Side-chain substitutions in an antibody Fv designed against an Aurantimonas DUF6894 protein

The surface covered by the binder comprised one face of a helix, neighbouring strands and a loop of the DUF6894 domain-containing protein from Aurantimonas, and it mixed charged side chains with hydrophobic ones.

Target sequence (possibly a single domain): MARFFFNLHDGVDLPDNVGSEHSDMAGVRGEAVAFLTERVRGNLLDKKDHAAWLLSVTDESKNTVLTLTFSAALQVTSEGLGA

Starting Fv: VH: DVQLQESGPGLVKPSQSLSLTCTVTGYSIAQFRHQNWIRQFPGNKLEWMGYIYSESNTNYNPSLKSRISITRDTSKNQFFLQLNSVTTEDTATYYCAIDDFGKSYWGQGTLVTVSA VL: DIVLTQSPTIMSVSPGEKVTLTCSASSSVSEYGLYWYQQKPGSSPKVWIYSASNLASGVPARFSGSGSGTSYSLTISSMEAEDAASYFCLQNYHSPWTFGGGTKLELK

HC and LC denote the binder's heavy and light chains, numbered sequentially along each chain rather than by an antibody scheme. Each variant was built on and compared with the parent, the best design at that point. All structures and binding effects are model predictions, and experiments might show otherwise.

1. HC Y51->I/Y53->K replaced two CDR-H2 tyrosines, of which Y51 grazed target S20 and Y53 lay against target E31 on the helix. The calculation disfavored the variant, and the parent was kept. No reliable pose emerged, so there was no evidence that lysine paired with the glutamate, and neither substitution could be singled out.

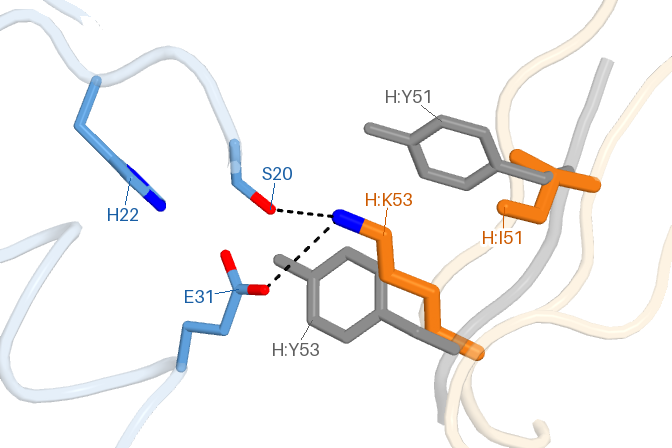
HC Y51->I/Y53->K near target S20, H22 and E31, with old side chains in gray, new ones in orange and target residues in blue. Throughout, dashed lines are the polar contacts of just the one model drawn; the discussion ignores those that don't recur across predictions.

2. LC N92->I/H94->Q altered CDR-L3, where N92 made a backbone hydrogen bond with target R3 and H94 brushed target R3 and E21. The pair was computed to be about neutral and was not retained. I92 rested on target V18, while Q94 kept only a faint contact with R3. New packing may have offset the lost hydrogen bond.

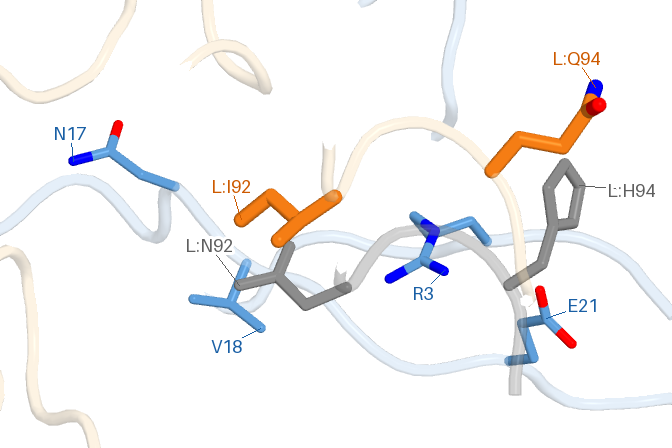
LC N92->I/H94->Q beside target R3, N17, V18 and E21.

3. HC Y53->T exchanged the ring lying against target E31 for a small hydroxyl-bearing side chain. This was strongly favored by the calculation and became the parent. T53 hydrogen-bonded to E31, as did neighbouring HC S54, and HC H34 gained a bond to the backbone of target G19. Threonine probably let the loop settle around the carboxylate, supplying hydrogen bonds where tyrosine had offered only packing.

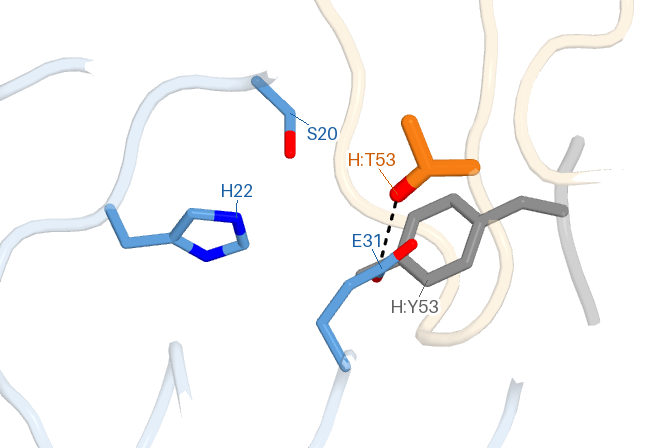
HC Y53->T with target S20, H22 and E31.

4. In HC F101->Y/LC S95->R, the CDR-H3 phenylalanine had packed among target L8, L14, P15, D16 and F35, and the CDR-L3 serine had scarcely reached target R3. The combination was computed to be favorable and was carried forward. Y101 kept the ring's contacts, reached target R39 and hydrogen-bonded to the backbone of target F6. R95 formed a salt bridge with target E21 and bonded to the backbone of target V18 and G19, although it approached the like-charged R3. HC Y51 and N59 also gained bonds to E21, while HC E55 lost contact with target E31. Either substitution could have supplied the gain.

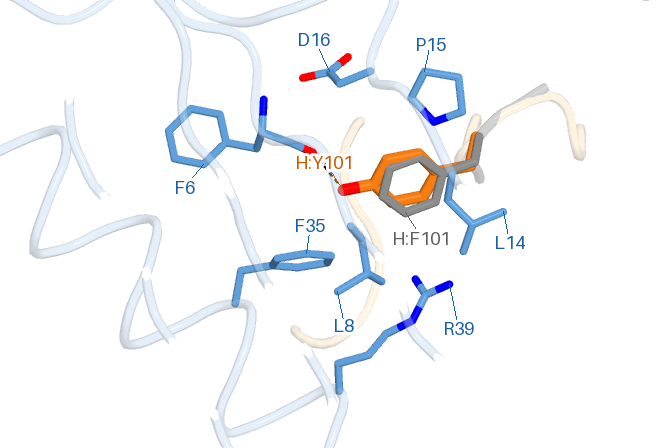
HC F101->Y among target F6, L8, L14, P15, D16, F35 and R39.

5. HC S28->F enlarged a CDR-H1 residue that had only skimmed target E38. It was disfavored by the calculation and set aside. The ring lay against target R41 and L45, farther along the helix, and HC N57 gained a hydrogen bond to target E31. These added contacts did not explain the decline.

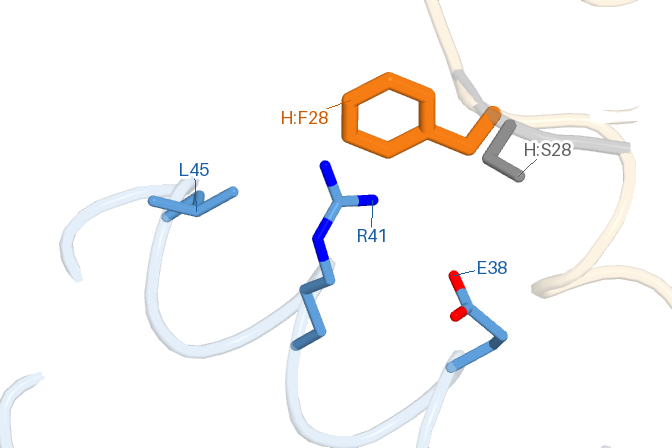
HC S28->F alongside target E38, R41 and L45.

6. HC E55->S/LC Y32->K changed a CDR-H2 glutamate with no stable contact and a CDR-L1 tyrosine resting on target N17. The calculation registered essentially no change, and the parent stood. S55 bonded to target E31 through both backbone and side chain, HC S54 packed against target A34 and F35, and K32 remained on N17. Any benefit from removing an acid near E31 may have been cancelled by the LC substitution.

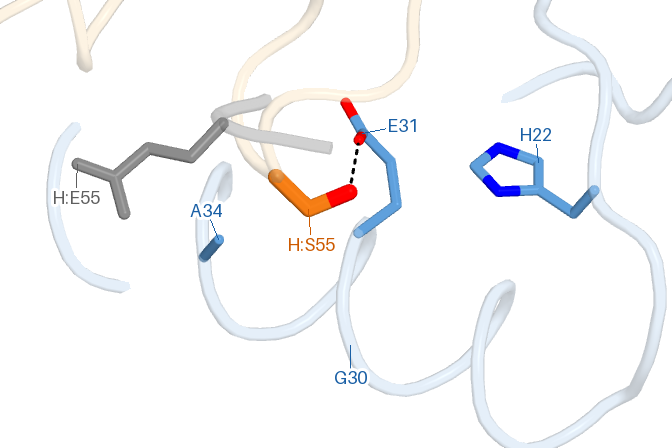
HC E55->S near target H22, G30, E31 and A34, with the old binder superimposed on the new pose.

7. HC F32->Y/R33->M/T53->A involved three positions. F32 lightly touched target F35 and R39, and T53 bonded to target E31. R33 packed on target F6 and F35, bonded to target S20 and formed salt bridges with target D16 and E31. The variant was computed to be highly unfavorable and was discarded. Its pose could not be placed with confidence. Methionine and alanine can make none of those polar side-chain contacts, a likely cause, though the individual costs were unresolved.

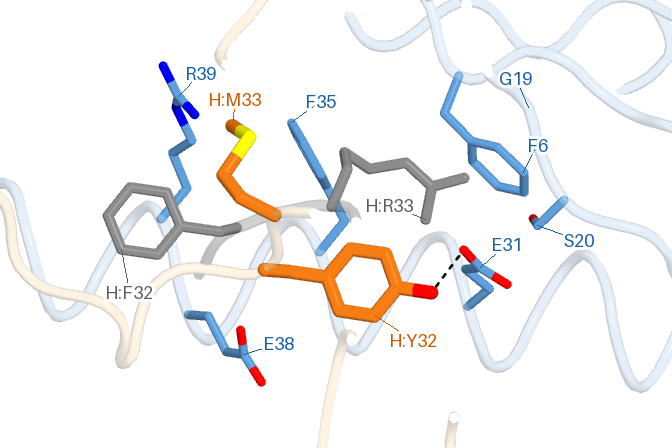
HC F32->Y/R33->M with target F6, G19, S20, E31, F35, E38 and R39.

8. HC T53->N/Y101->I/LC Y32->S replaced the threonine bonded to target E31, the tyrosine set among target L8, L14 and F35, and the tyrosine on target N17. The calculation strongly disfavored it, leaving the parent in place. No dependable pose was obtained. Isoleucine lacks the broad ring and hydroxyl of Y101 and may have filled its site poorly, but the other two substitutions could also have contributed.

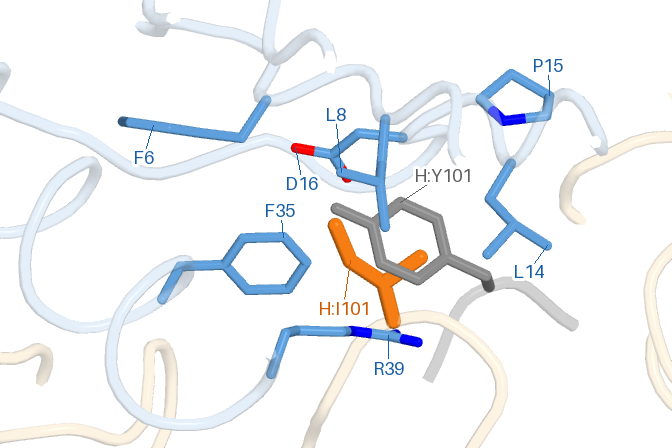
HC Y101->I amid target F6, L8, L14, P15, D16, F35 and R39.

9. HC S28->F/E55->S/LC S51->Y combined two earlier substitutions with one in CDR-L2. In the parent, S28 barely met target E38, E55 had no steady partner and LC S51 grazed target N17. Together they were favored by the calculation, and all three were carried forward. F28 covered target R41, G42 and L45, S55 again bonded to target E31, and LC Y51 only brushed target P15 and N17. Since F28 alone had been unfavorable and S55 had been part of a neutral pair, the gain may have depended on the combination. LC Y51 was never tested separately.

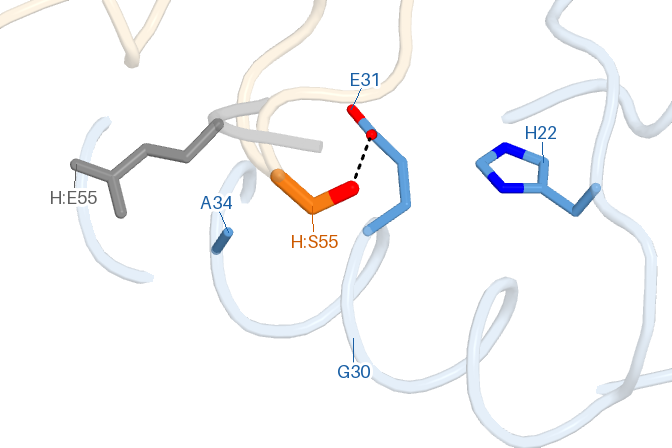
HC E55->S beside target H22, G30, E31 and A34, with the old binder overlaid on the new pose.

10. HC Q31->S shortened a CDR-H1 residue that packed on target E38 and R39 and made a backbone hydrogen bond to R39. The computed effect was negligible, and glutamine was kept. Serine preserved all these contacts, and HC Y27 reached target G42 and N43. The long side chain appeared dispensable, as expected for a bond made through the backbone.

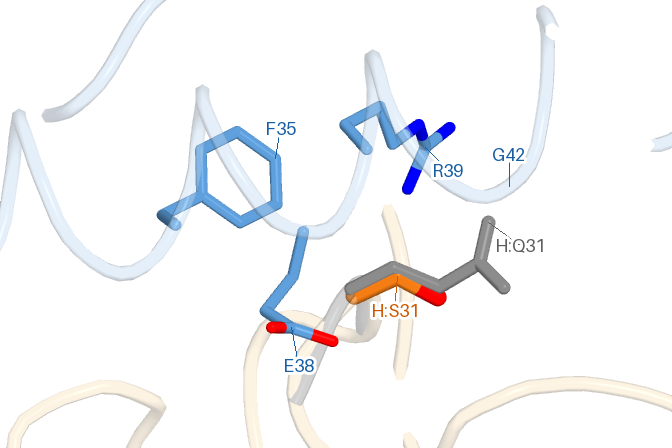
HC Q31->S against target F35, E38, R39 and G42.

11. HC F28->Y/Y51->K/S54->H changed the ring on target R41, G42 and L45, the tyrosine bonded to target E21, and the serine contacting target E31, A34 and F35. This set was computed to be unfavorable and was dropped. H54 retained the serine's contacts, but Y28 only grazed R41, and K51 lay loosely by target G19 and S20 without pairing with E21. HC N59 also lost its E21 bond. Reduced helix packing and lost hydrogen bonds were both plausible causes.

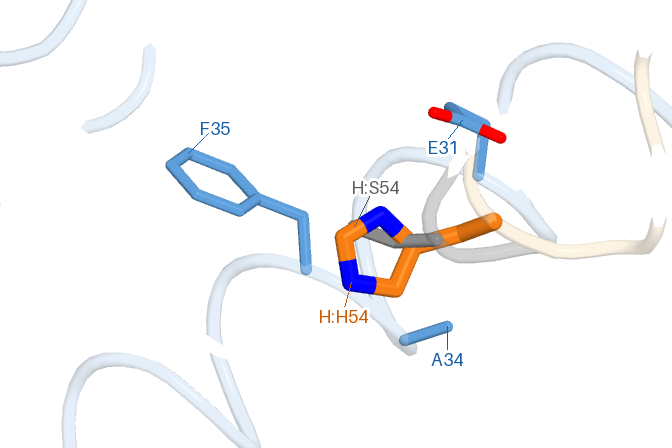
HC S54->H next to target E31, A34 and F35.

12. HC D100->Y replaced the CDR-H3 aspartate that formed a salt bridge with target R39. The substitution was disfavored by the calculation and was not adopted. Tyrosine packed on target F35 and hydrogen-bonded to R39, while HC Q31 lost its backbone bond to that arginine. A neutral hydroxyl and extra packing apparently could not replace the charge pair.

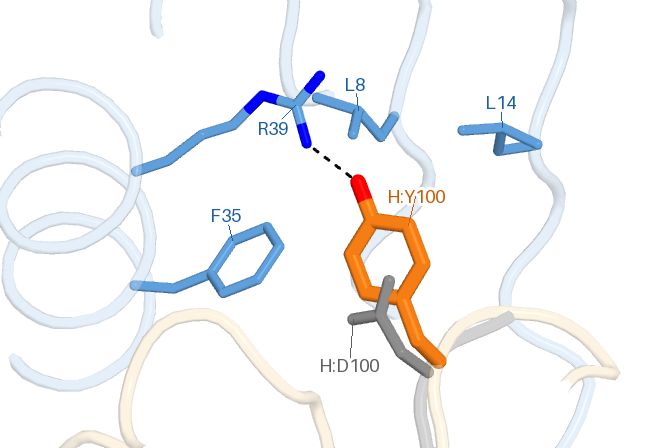
HC D100->Y near target L8, L14, F35 and R39.

13. HC H34->Y altered a CDR-H1 histidine that rested on target V18 and bonded to the backbone of target G19. The calculation found little difference, so the parent remained. Tyrosine kept both contacts and added a hydrogen bond to target D16, but LC R95 no longer packed on V18. The gains and losses may have balanced.

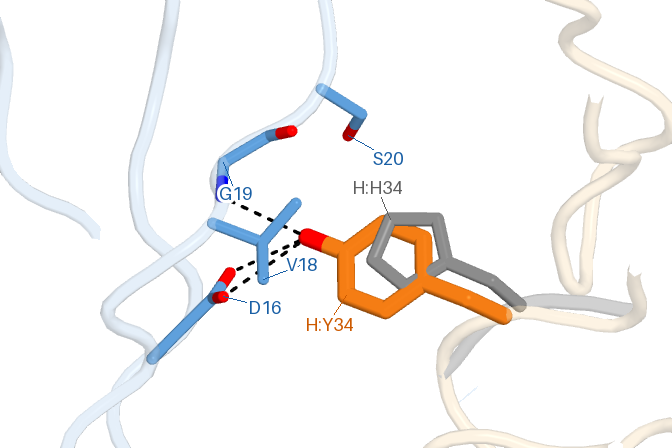
HC H34->Y with target D16, V18, G19 and S20.

14. HC N59->I substituted the CDR-H2 asparagine hydrogen-bonded to target E21. It was computed to be unfavorable, and asparagine was retained. Isoleucine still touched E21 but could not donate a side-chain hydrogen bond, probably leaving the carboxylate against a nonpolar surface with one partner fewer.

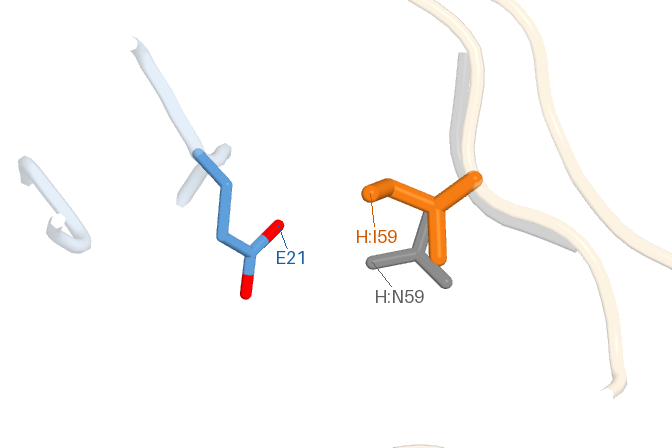
HC N59->I facing target E21.

15. HC H34->W/S55->V replaced the histidine bonded to the target G19 backbone and the serine bonded to target E31. The calculation disfavored this pair heavily, and it was rejected. W34 packed on target D16 and V18, and V55 on E31, but neither kept its predecessor's hydrogen bonds. HC T53 also lost its bond to E31, and HC Y51 its bond to target E21. Larger, more hydrophobic side chains seemed to disrupt the polar network, though their separate effects were unknown.

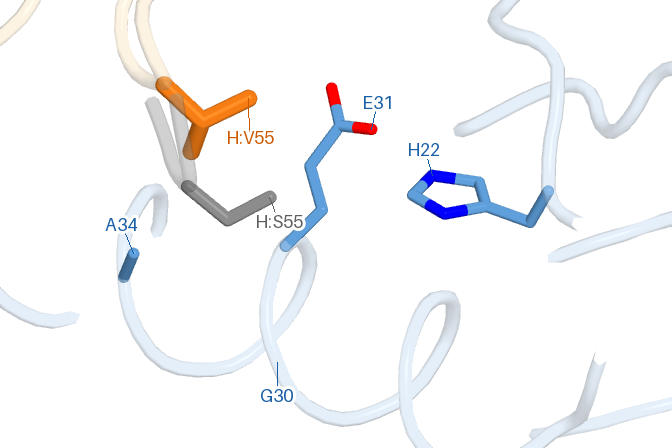
HC S55->V near target H22, G30, E31 and A34.

The best design overall was variant 9, carrying HC S28->F/Y53->T/E55->S/F101->Y and LC S51->Y/S95->R. It was strongly favored over the starting Fv by the calculation, and its interface was predicted with confidence.

Final Fv: VH: DVQLQESGPGLVKPSQSLSLTCTVTGYFIAQFRHQNWIRQFPGNKLEWMGYITSSSNTNYNPSLKSRISITRDTSKNQFFLQLNSVTTEDTATYYCAIDDYGKSYWGQGTLVTVSA VL: DIVLTQSPTIMSVSPGEKVTLTCSASSSVSEYGLYWYQQKPGSSPKVWIYYASNLASGVPARFSGSGSGTSYSLTISSMEAEDAASYFCLQNYHRPWTFGGGTKLELK

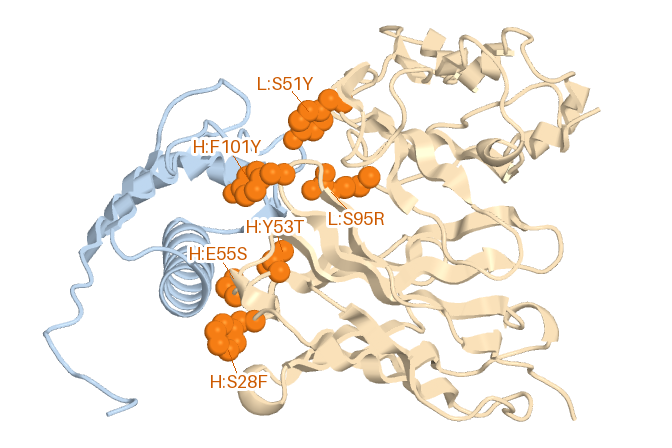
The final complex, with the target in pale blue, the binder in pale orange and side chains that differ from the start as orange spheres.

The predictions favored small hydroxyl-bearing residues around target E31, most clearly threonine at HC 53, accompanied by serines at HC 54 and 55. They also favored charge pairing between HC D100 and target R39. The best design further kept HC R33 bridging target D16 and E31, and an aromatic ring at HC 101 among target L8, L14 and F35, although these two positions were changed only alongside others. Target E21 was best served by hydrogen-bond donors, namely HC N59 together with HC Y51 and LC R95. Histidine and tyrosine at HC 34 both reached the target G19 backbone, HC 31 tolerated a shorter side chain, and phenylalanine at HC 28 was favored only in combination. The main things to avoid, according to the calculation, were nonpolar replacements for the residues bonding to target E21 and E31, and the exchange of a salt bridge for aromatic packing.